The target is a bacterial toxin of the RelE/ParE family, from a type II toxin-antitoxin system. Its site is largely helical, bordered by strands and loops, and mixes hydrophobic side chains with charged and polar ones.

Target sequence: MKRIVEKYRLFIKPSARKELLGLPKDVKTRSQLIIDTLSEQPRPRGYKKLFGYTNLYRIRIGSYRIIYEIEDSVKTVRVLAVKHRKDVYKSIYFQ

The binder is a nanobody, numbered sequentially along its chain rather than by an antibody scheme.

Starting sequence: QVQLQESGGGLVQAGGSLRLSCAASGTLSSIKLYGWYRQAPGKEREFVATIVDRSIEVYADSVKGRFTISRDNAKNTVYLQMNSLKPEDTAVYYCAVKQPVPGRLLAFSTYWGQGTQVTVSS

Backbone model:
Amino acid sequence: MKRIVEKYRLFIKPSARKELLGLPKDVKTRSQLIIDTLSEQPRPRGYKKLFGYTNLYRIRIGSYRIIYEIEDSVKTVRVLAVKHRKDVYKSIYFQ
Amino acid sequence: QVQLQESGGGLVQAGGSLRLSCAASGTLSSIKLYGWYRQAPGKEREFVATIVDRSIEVYADSVKGRFTISRDNAKNTVYLQMNSLKPEDTAVYYCAVKQPVPGRLLAFSTYWGQGTQVTVSS
């Protein structure tokens, strides 16, 4: 339930939901817990903004990355992808 | 099935420090989130800090740089070190544990302690 003071609405793209389901057990659990906290603080310690993209950010969980979007004007966080770091390099040309 | 007991609250002058502790017992998942929340009289309970593992720390903007969350896994205990305290930090501080619900994506059981009063005088 989203009853404690939440500053941001949280949406998870259907493809990111599928990626979460496919994660190794421990990474899946950690990722879900971190994603849940983004509604309270979308810029946690260790976040990075991805250059070349408007409002796109990432968080590291071991060898995996959570890619998400922040839109402060409407207080919204949208989780776009949860991928192994090697697959993020292929998808996000920035390396 | 999870019991939480906070300690370390009290009265302190502005600029002072306190360290809160929260001991967890019962049916604990190996992977869980510990959190601190606070509630001042007449206000909604607000997020203060959370920790997943020992390195993923999340803080409310109002406490960044002043408060530090940490955990001792051997003792199933989470801590909140509060420095440079301000009268605005006066509240009942609650410990929380959030654990996954098996078989349900993005579903969690949340357990709360009884709270410990922190009062910061000017």

In the starting model, CDR1 and CDR3 lie against the target helix around T29 to D36, and CDR3 also reaches target I12, R17, L20 and L21. CDR2 runs from target R30 to the loop at Q41 to R45, while the framework meets target I4, V5, E40 and Q41.

Whether binding rises, falls or holds is predicted computationally, and the structures too are computed rather than measured. Each step makes substitutions in the reference, the best binder so far, and is compared with it.

## Step 1: CDR2 and CDR3

D53N/K98N/F108T is strongly disfavored by the calculation. In the reference, binder D53 and K98 form salt bridges with target R30 and D36, and binder F108 rests on target Q32, L33 and D36. The variant removes both charges and the ring, and cannot be placed reliably on the target. The loss cannot be assigned to any one substitution, and the starting design remains the reference.

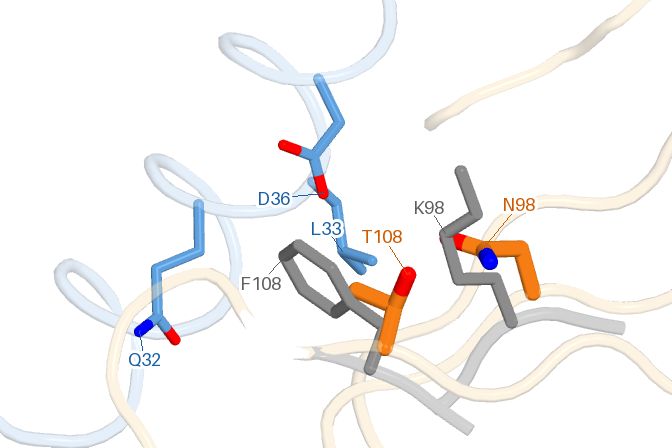
F108T and K98N near target Q32, L33 and D36, with old side chains gray, new ones orange and target residues blue. Throughout, dashed lines are the polar contacts of just the one model drawn; the text goes by what most predictions agree on, which may be fewer bonds.

## Step 2: position 105

L105G gives a predicted loss. The CDR3 leucine lies against target R17, L20, L21 and Q32, whereas glycine makes no lasting contact. Its neighbor, binder L106, also loses target I12 and a backbone hydrogen bond to Q32. A hydrophobic side chain here probably both covers the target's leucines and steadies the loop, so L105 stays.

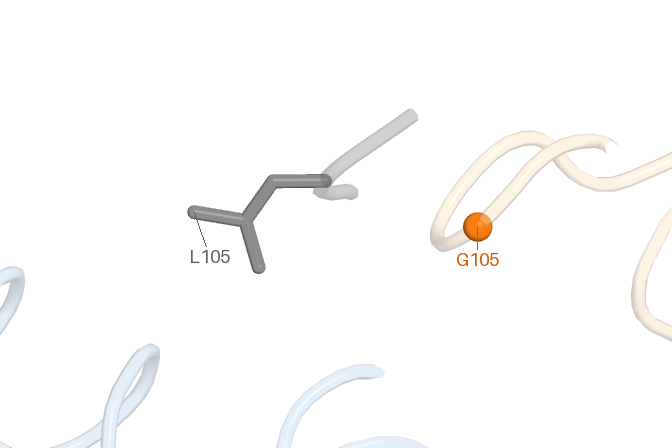
L105G, with the old binder laid onto the new pose and no target residue close enough to draw.

## Step 3: position 53

With D53F, the predicted effect is strongly negative. The ring touches target R30 and I34 but cannot keep the salt bridge to R30. Binder V52 also loses target L33, and binder D61 its hydrogen bond to target Q41. These wider changes suggest that the bulky ring disturbs how CDR2 sits, and it is not kept.

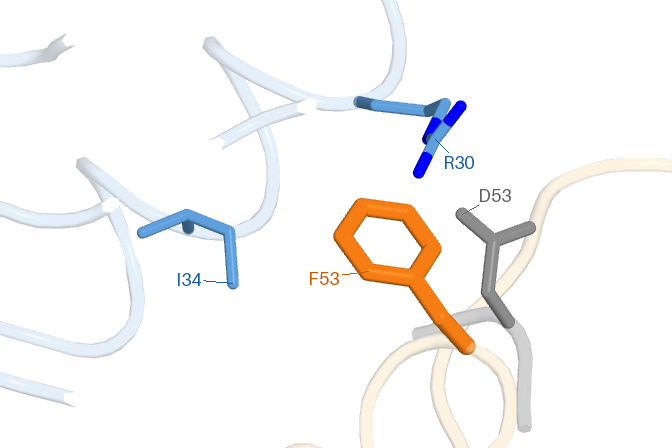
D53F beside target R30 and I34.

## Step 4: position 56

I56F is a better predicted binder. In CDR2, isoleucine touches target I34, while phenylalanine spans both I34 and P44. Aromatic rings pack well against proline, and the extra nonpolar contact plausibly outweighs a lost salt bridge between binder E57 and target R45. This variant becomes the reference.

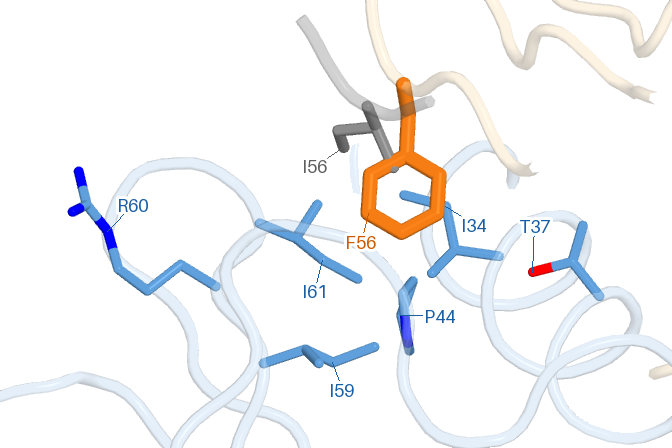
I56F among target I34, T37, P44 and I59.

## Step 5: CDR2 and CDR3

T50S/L105F/F108P leaves predicted binding about level. Binder position 50 only grazes the target with either residue. F105 keeps target R17, L20 and L21, adds I12, and makes a backbone hydrogen bond to Q32 as binder L106 loses its own. P108 still meets target L33 and D36, but not Q32. CDR3 seems to redistribute its contacts without net benefit, and the reference stands.

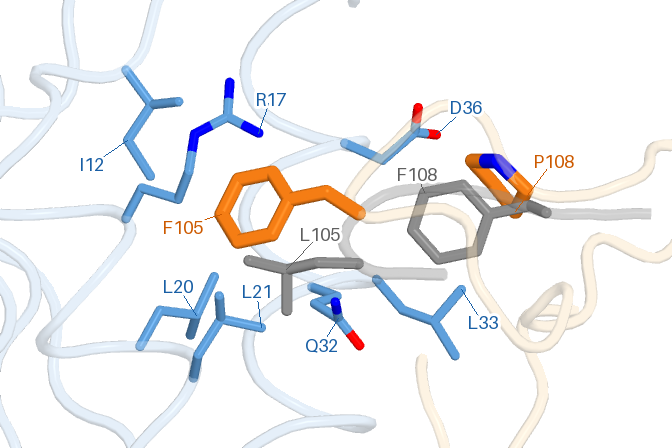
L105F and F108P with target I12, R17, L20, L21, Q32, L33 and D36.

## Step 6: all three CDRs

L33A/V58N/L106M brings a predicted gain. Binder position 33 has little contact before or after. Where V58 only packed against target T37 and Q41, N58 hydrogen bonds to both and reaches P44. Binder M106 keeps target I12 and Q32 and trades L20 for I35 and D36, a reach that suits its long, flexible side chain.

Nearby, binder F56 now meets target I59, and binder E57 gains a backbone hydrogen bond with target R45. This step alone cannot divide the credit, and all three substitutions enter the reference.

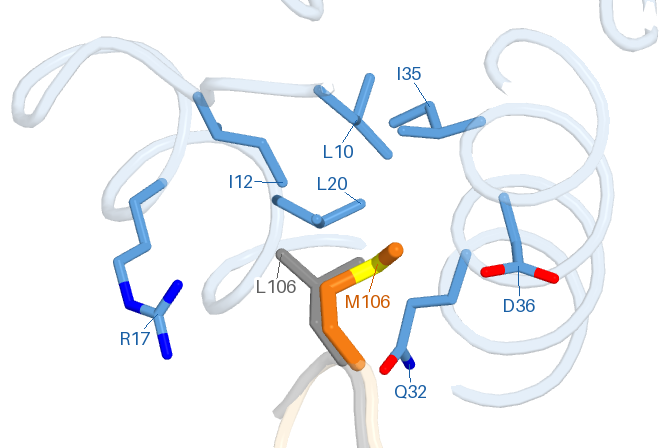
L106M among target I12, L20, Q32, I35 and D36.

## Step 7: position 53

D53G is neutral in the calculation and is not adopted. Glycine gives up all steady contact, including the salt bridge to target R30, so that pair appears to contribute little, as is common for exposed charges. This suggests that the trouble with D53F in step 3 is bulk more than lost charge.

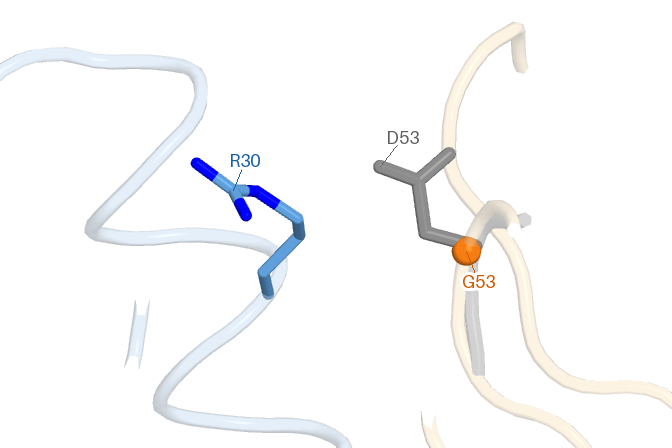
D53G beside target R30.

## Step 8: position 57

For E57F, the predicted effect is negligible. The reference glutamate forms a salt bridge with target R45, which phenylalanine cannot, but both residues lie against R45 and share a backbone hydrogen bond with it. The side chain's charge seems dispensable, and E57 stays.

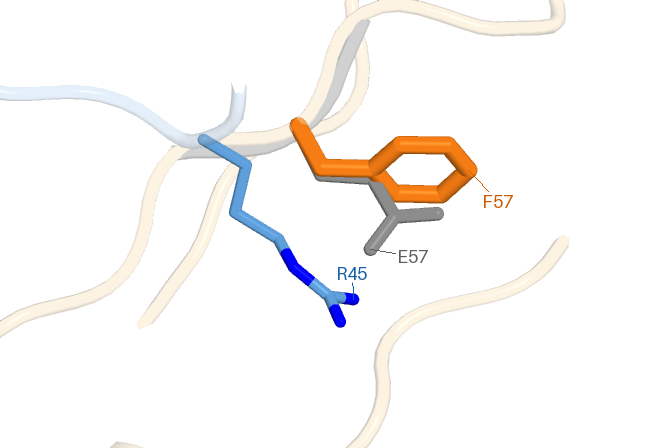
E57F beside target R45.

## Step 9: position 58

The reversion N58V yields neither a predicted gain nor a loss. Valine again packs against target T37 and Q41, without the asparagine's hydrogen bonds. Hydrogen bonds that replace bonds to water often earn little. The gain in step 6 therefore probably owes more to L33A, L106M or both, although N58 remains in the reference.

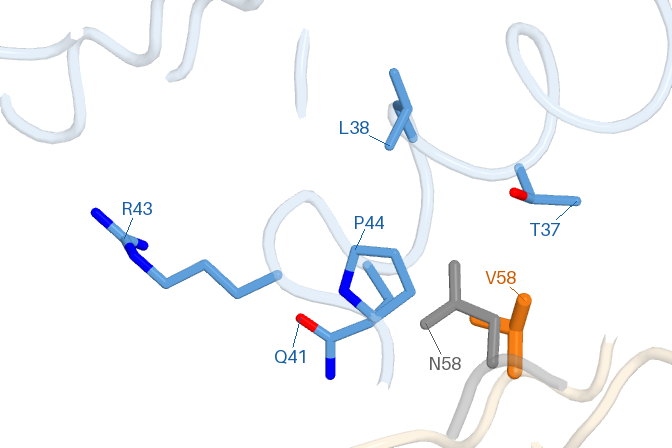
N58V near target T37, Q41 and P44.

## Step 10: CDR2 and CDR3

V52A/F56D/L105W is a much poorer predicted binder. Binder V52 covered target L33 and I34, but alanine only brushes I34. Binder D56 keeps I34 and loses P44 and I59, placing a charge against nonpolar surface. W105 retains the leucine's partners and adds target I12. Weakened hydrophobic packing in CDR2 is a plausible cause, though the tryptophan may contribute, and none is kept.

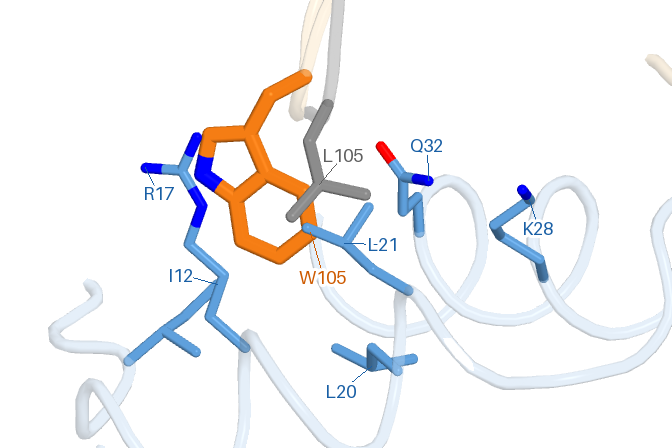
L105W among target I12, R17, L20, L21 and Q32.

## Step 11: position 32

K32R makes no appreciable difference to predicted binding. Lysine and arginine at this CDR1 position are equally marginal to target L33, and the positive charge is conserved. The reference is unchanged.

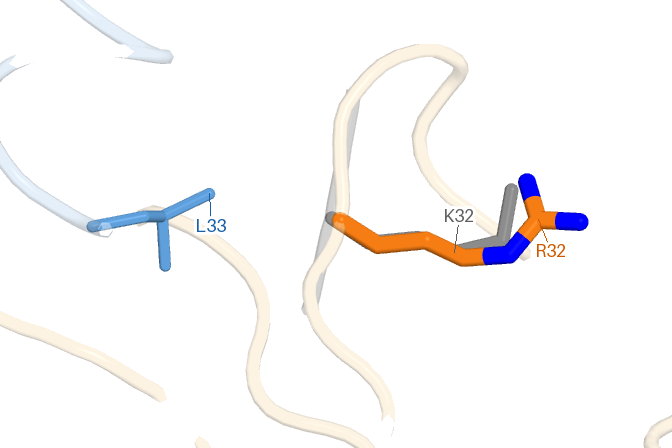
K32R near target L33.

## Step 12: CDR3

The calculation rates P100T/R104L/F108M about equal to the reference, which stays. Binder T100 keeps the proline's contact with target T29 and adds Q32 and L33, while binder K98 loses L33. Position 104 stays peripheral, and M108 covers target Q32, L33 and D36 as phenylalanine did. An aromatic ring appears unnecessary at 108, at least in this combination.

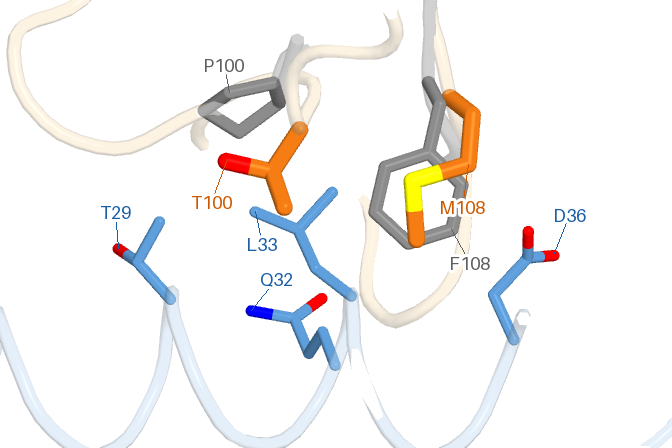
F108M and P100T along target T29, Q32, L33 and D36.

## Step 13: CDR2 and CDR3

V52G/F56Y/F108Y produces a large predicted loss and is discarded. No dependable complex emerges, so the new contacts are unknown. Glycine removes the side chain that covered target L33 and I34, and each tyrosine adds a hydroxyl that could be costly to bury. As in step 10, binder positions 52 and 56 change together, so their roles cannot be separated.

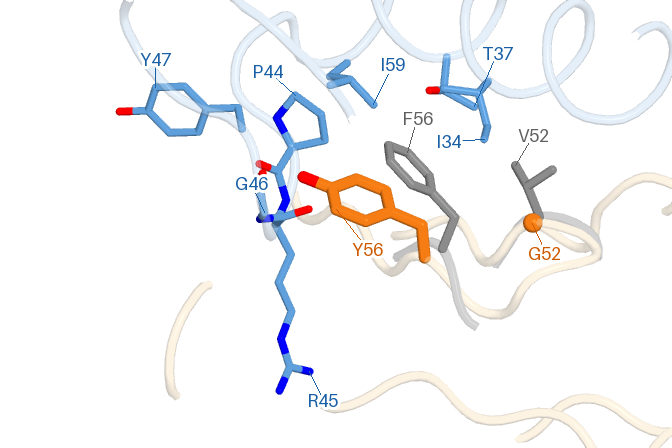
F56Y and V52G, with the variant laid onto the earlier pose, near target I34, T37, P44 and I59.

## Step 14: position 33

With A33S, predicted binding holds steady. Either small CDR1 residue scarcely reaches target L33, so the added hydroxyl seems to have little to gain or disturb. Alanine is retained.

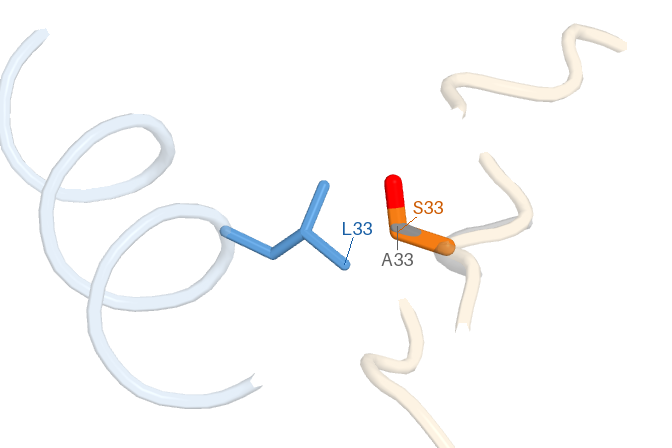
Binder A33S near target L33.

## Step 15: position 98

K98R is neither favored nor disfavored by the calculation. Arginine reproduces the CDR3 lysine's packing on target L33 and its salt bridge with D36. Either long, positive side chain appears to serve, though this swap does not test whether the charge is needed. K98 stays.

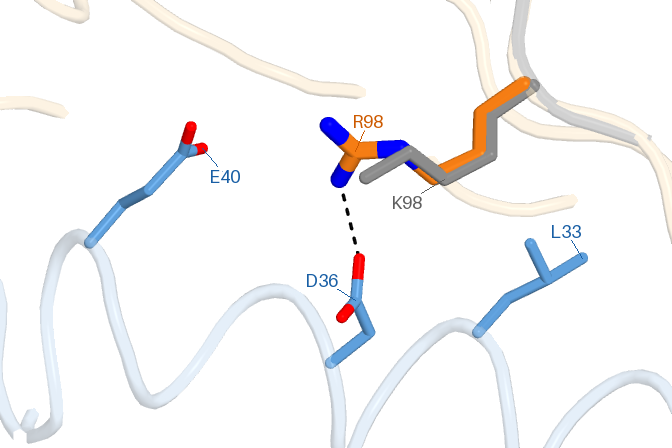
K98R near target L33, D36 and E40.

## Step 16: all three CDRs

K32N/D53G/P100V is a comparable predicted binder to the reference and does not replace it. Binder N32 remains at the margin, and V100 shifts from target T29 to Q32 and L33. G53 again forgoes the salt bridge with target R30 at no evident cost, in agreement with step 7.

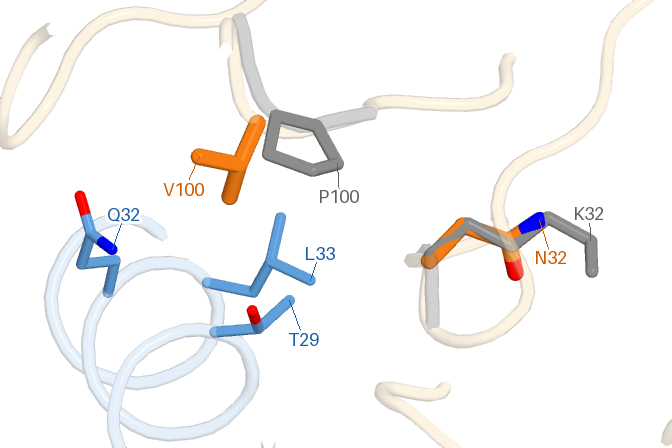
P100V and K32N near target T29, Q32 and L33.

## Step 17: CDR1 and CDR2

K32I/N58S/Y59S has essentially no predicted effect and is not carried forward. Binder I32 hardly touches the target, like the lysine before it. S58 keeps target P44 but loses the hydrogen bonds to T37 and Q41, echoing step 9. Binder S59 preserves the hydrogen bond to Q41, which uses the binder's backbone and so needs no tyrosine ring.

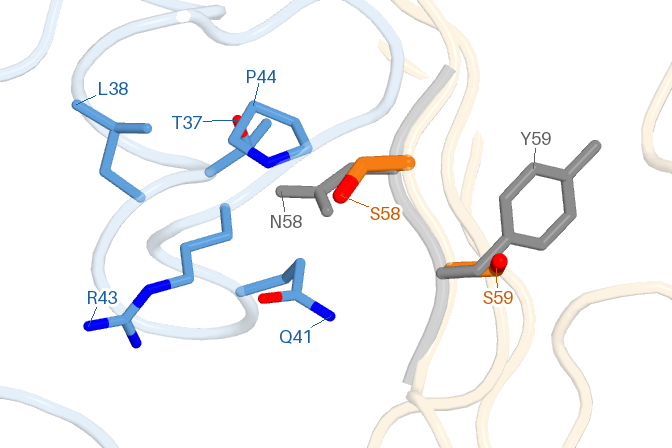
N58S and Y59S near target T37, Q41 and P44.

## The resulting design

The best design is the reference from step 6, carrying L33A/I56F/V58N/L106M. It is a far better predicted binder than the start, and its interface is modelled with confidence.

Final sequence: QVQLQESGGGLVQAGGSLRLSCAASGTLSSIKAYGWYRQAPGKEREFVATIVDRSFENYADSVKGRFTISRDNAKNTVYLQMNSLKPEDTAVYYCAVKQPVPGRLMAFSTYWGQGTQVTVSS

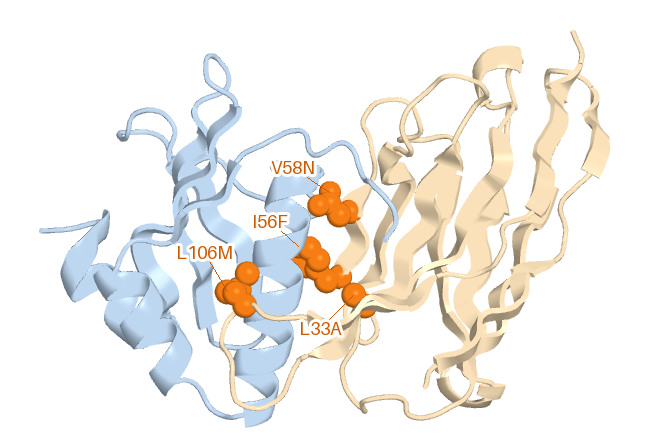
The whole final complex, with the target pale blue, the binder pale orange and side chains that differ from the start as orange spheres.

The predictions favor hydrophobic coverage of two target patches. One comprises target L33, I34, P44 and I59, met by binder V52 and F56. Phenylalanine at 56 is the only gain traced to a single substitution, and the case for valine at 52 rests on combined changes. The other comprises target I12, L20, L21 and I35, met by binder L105 and M106. Position 105 needs a substantial nonpolar side chain, while methionine at 106 shares its credit with the substitutions made alongside it, notably alanine at 33.

Between the patches, binder K98 or R98 pairs with target D36, and position 108 accepts phenylalanine or, in combination, methionine or proline. Binder positions 32, 57, 58, 59 and 100 tolerate varied side chains, and the salt bridges to target R30 and R45 each appear optional.

The calculations argue against a bulky ring at binder position 53 and glycine at 105. They also disfavor shrinking V52 while making position 56 more polar, and stripping the charges at 53 and 98 together with the ring at 108, although these warnings come only from combined substitutions.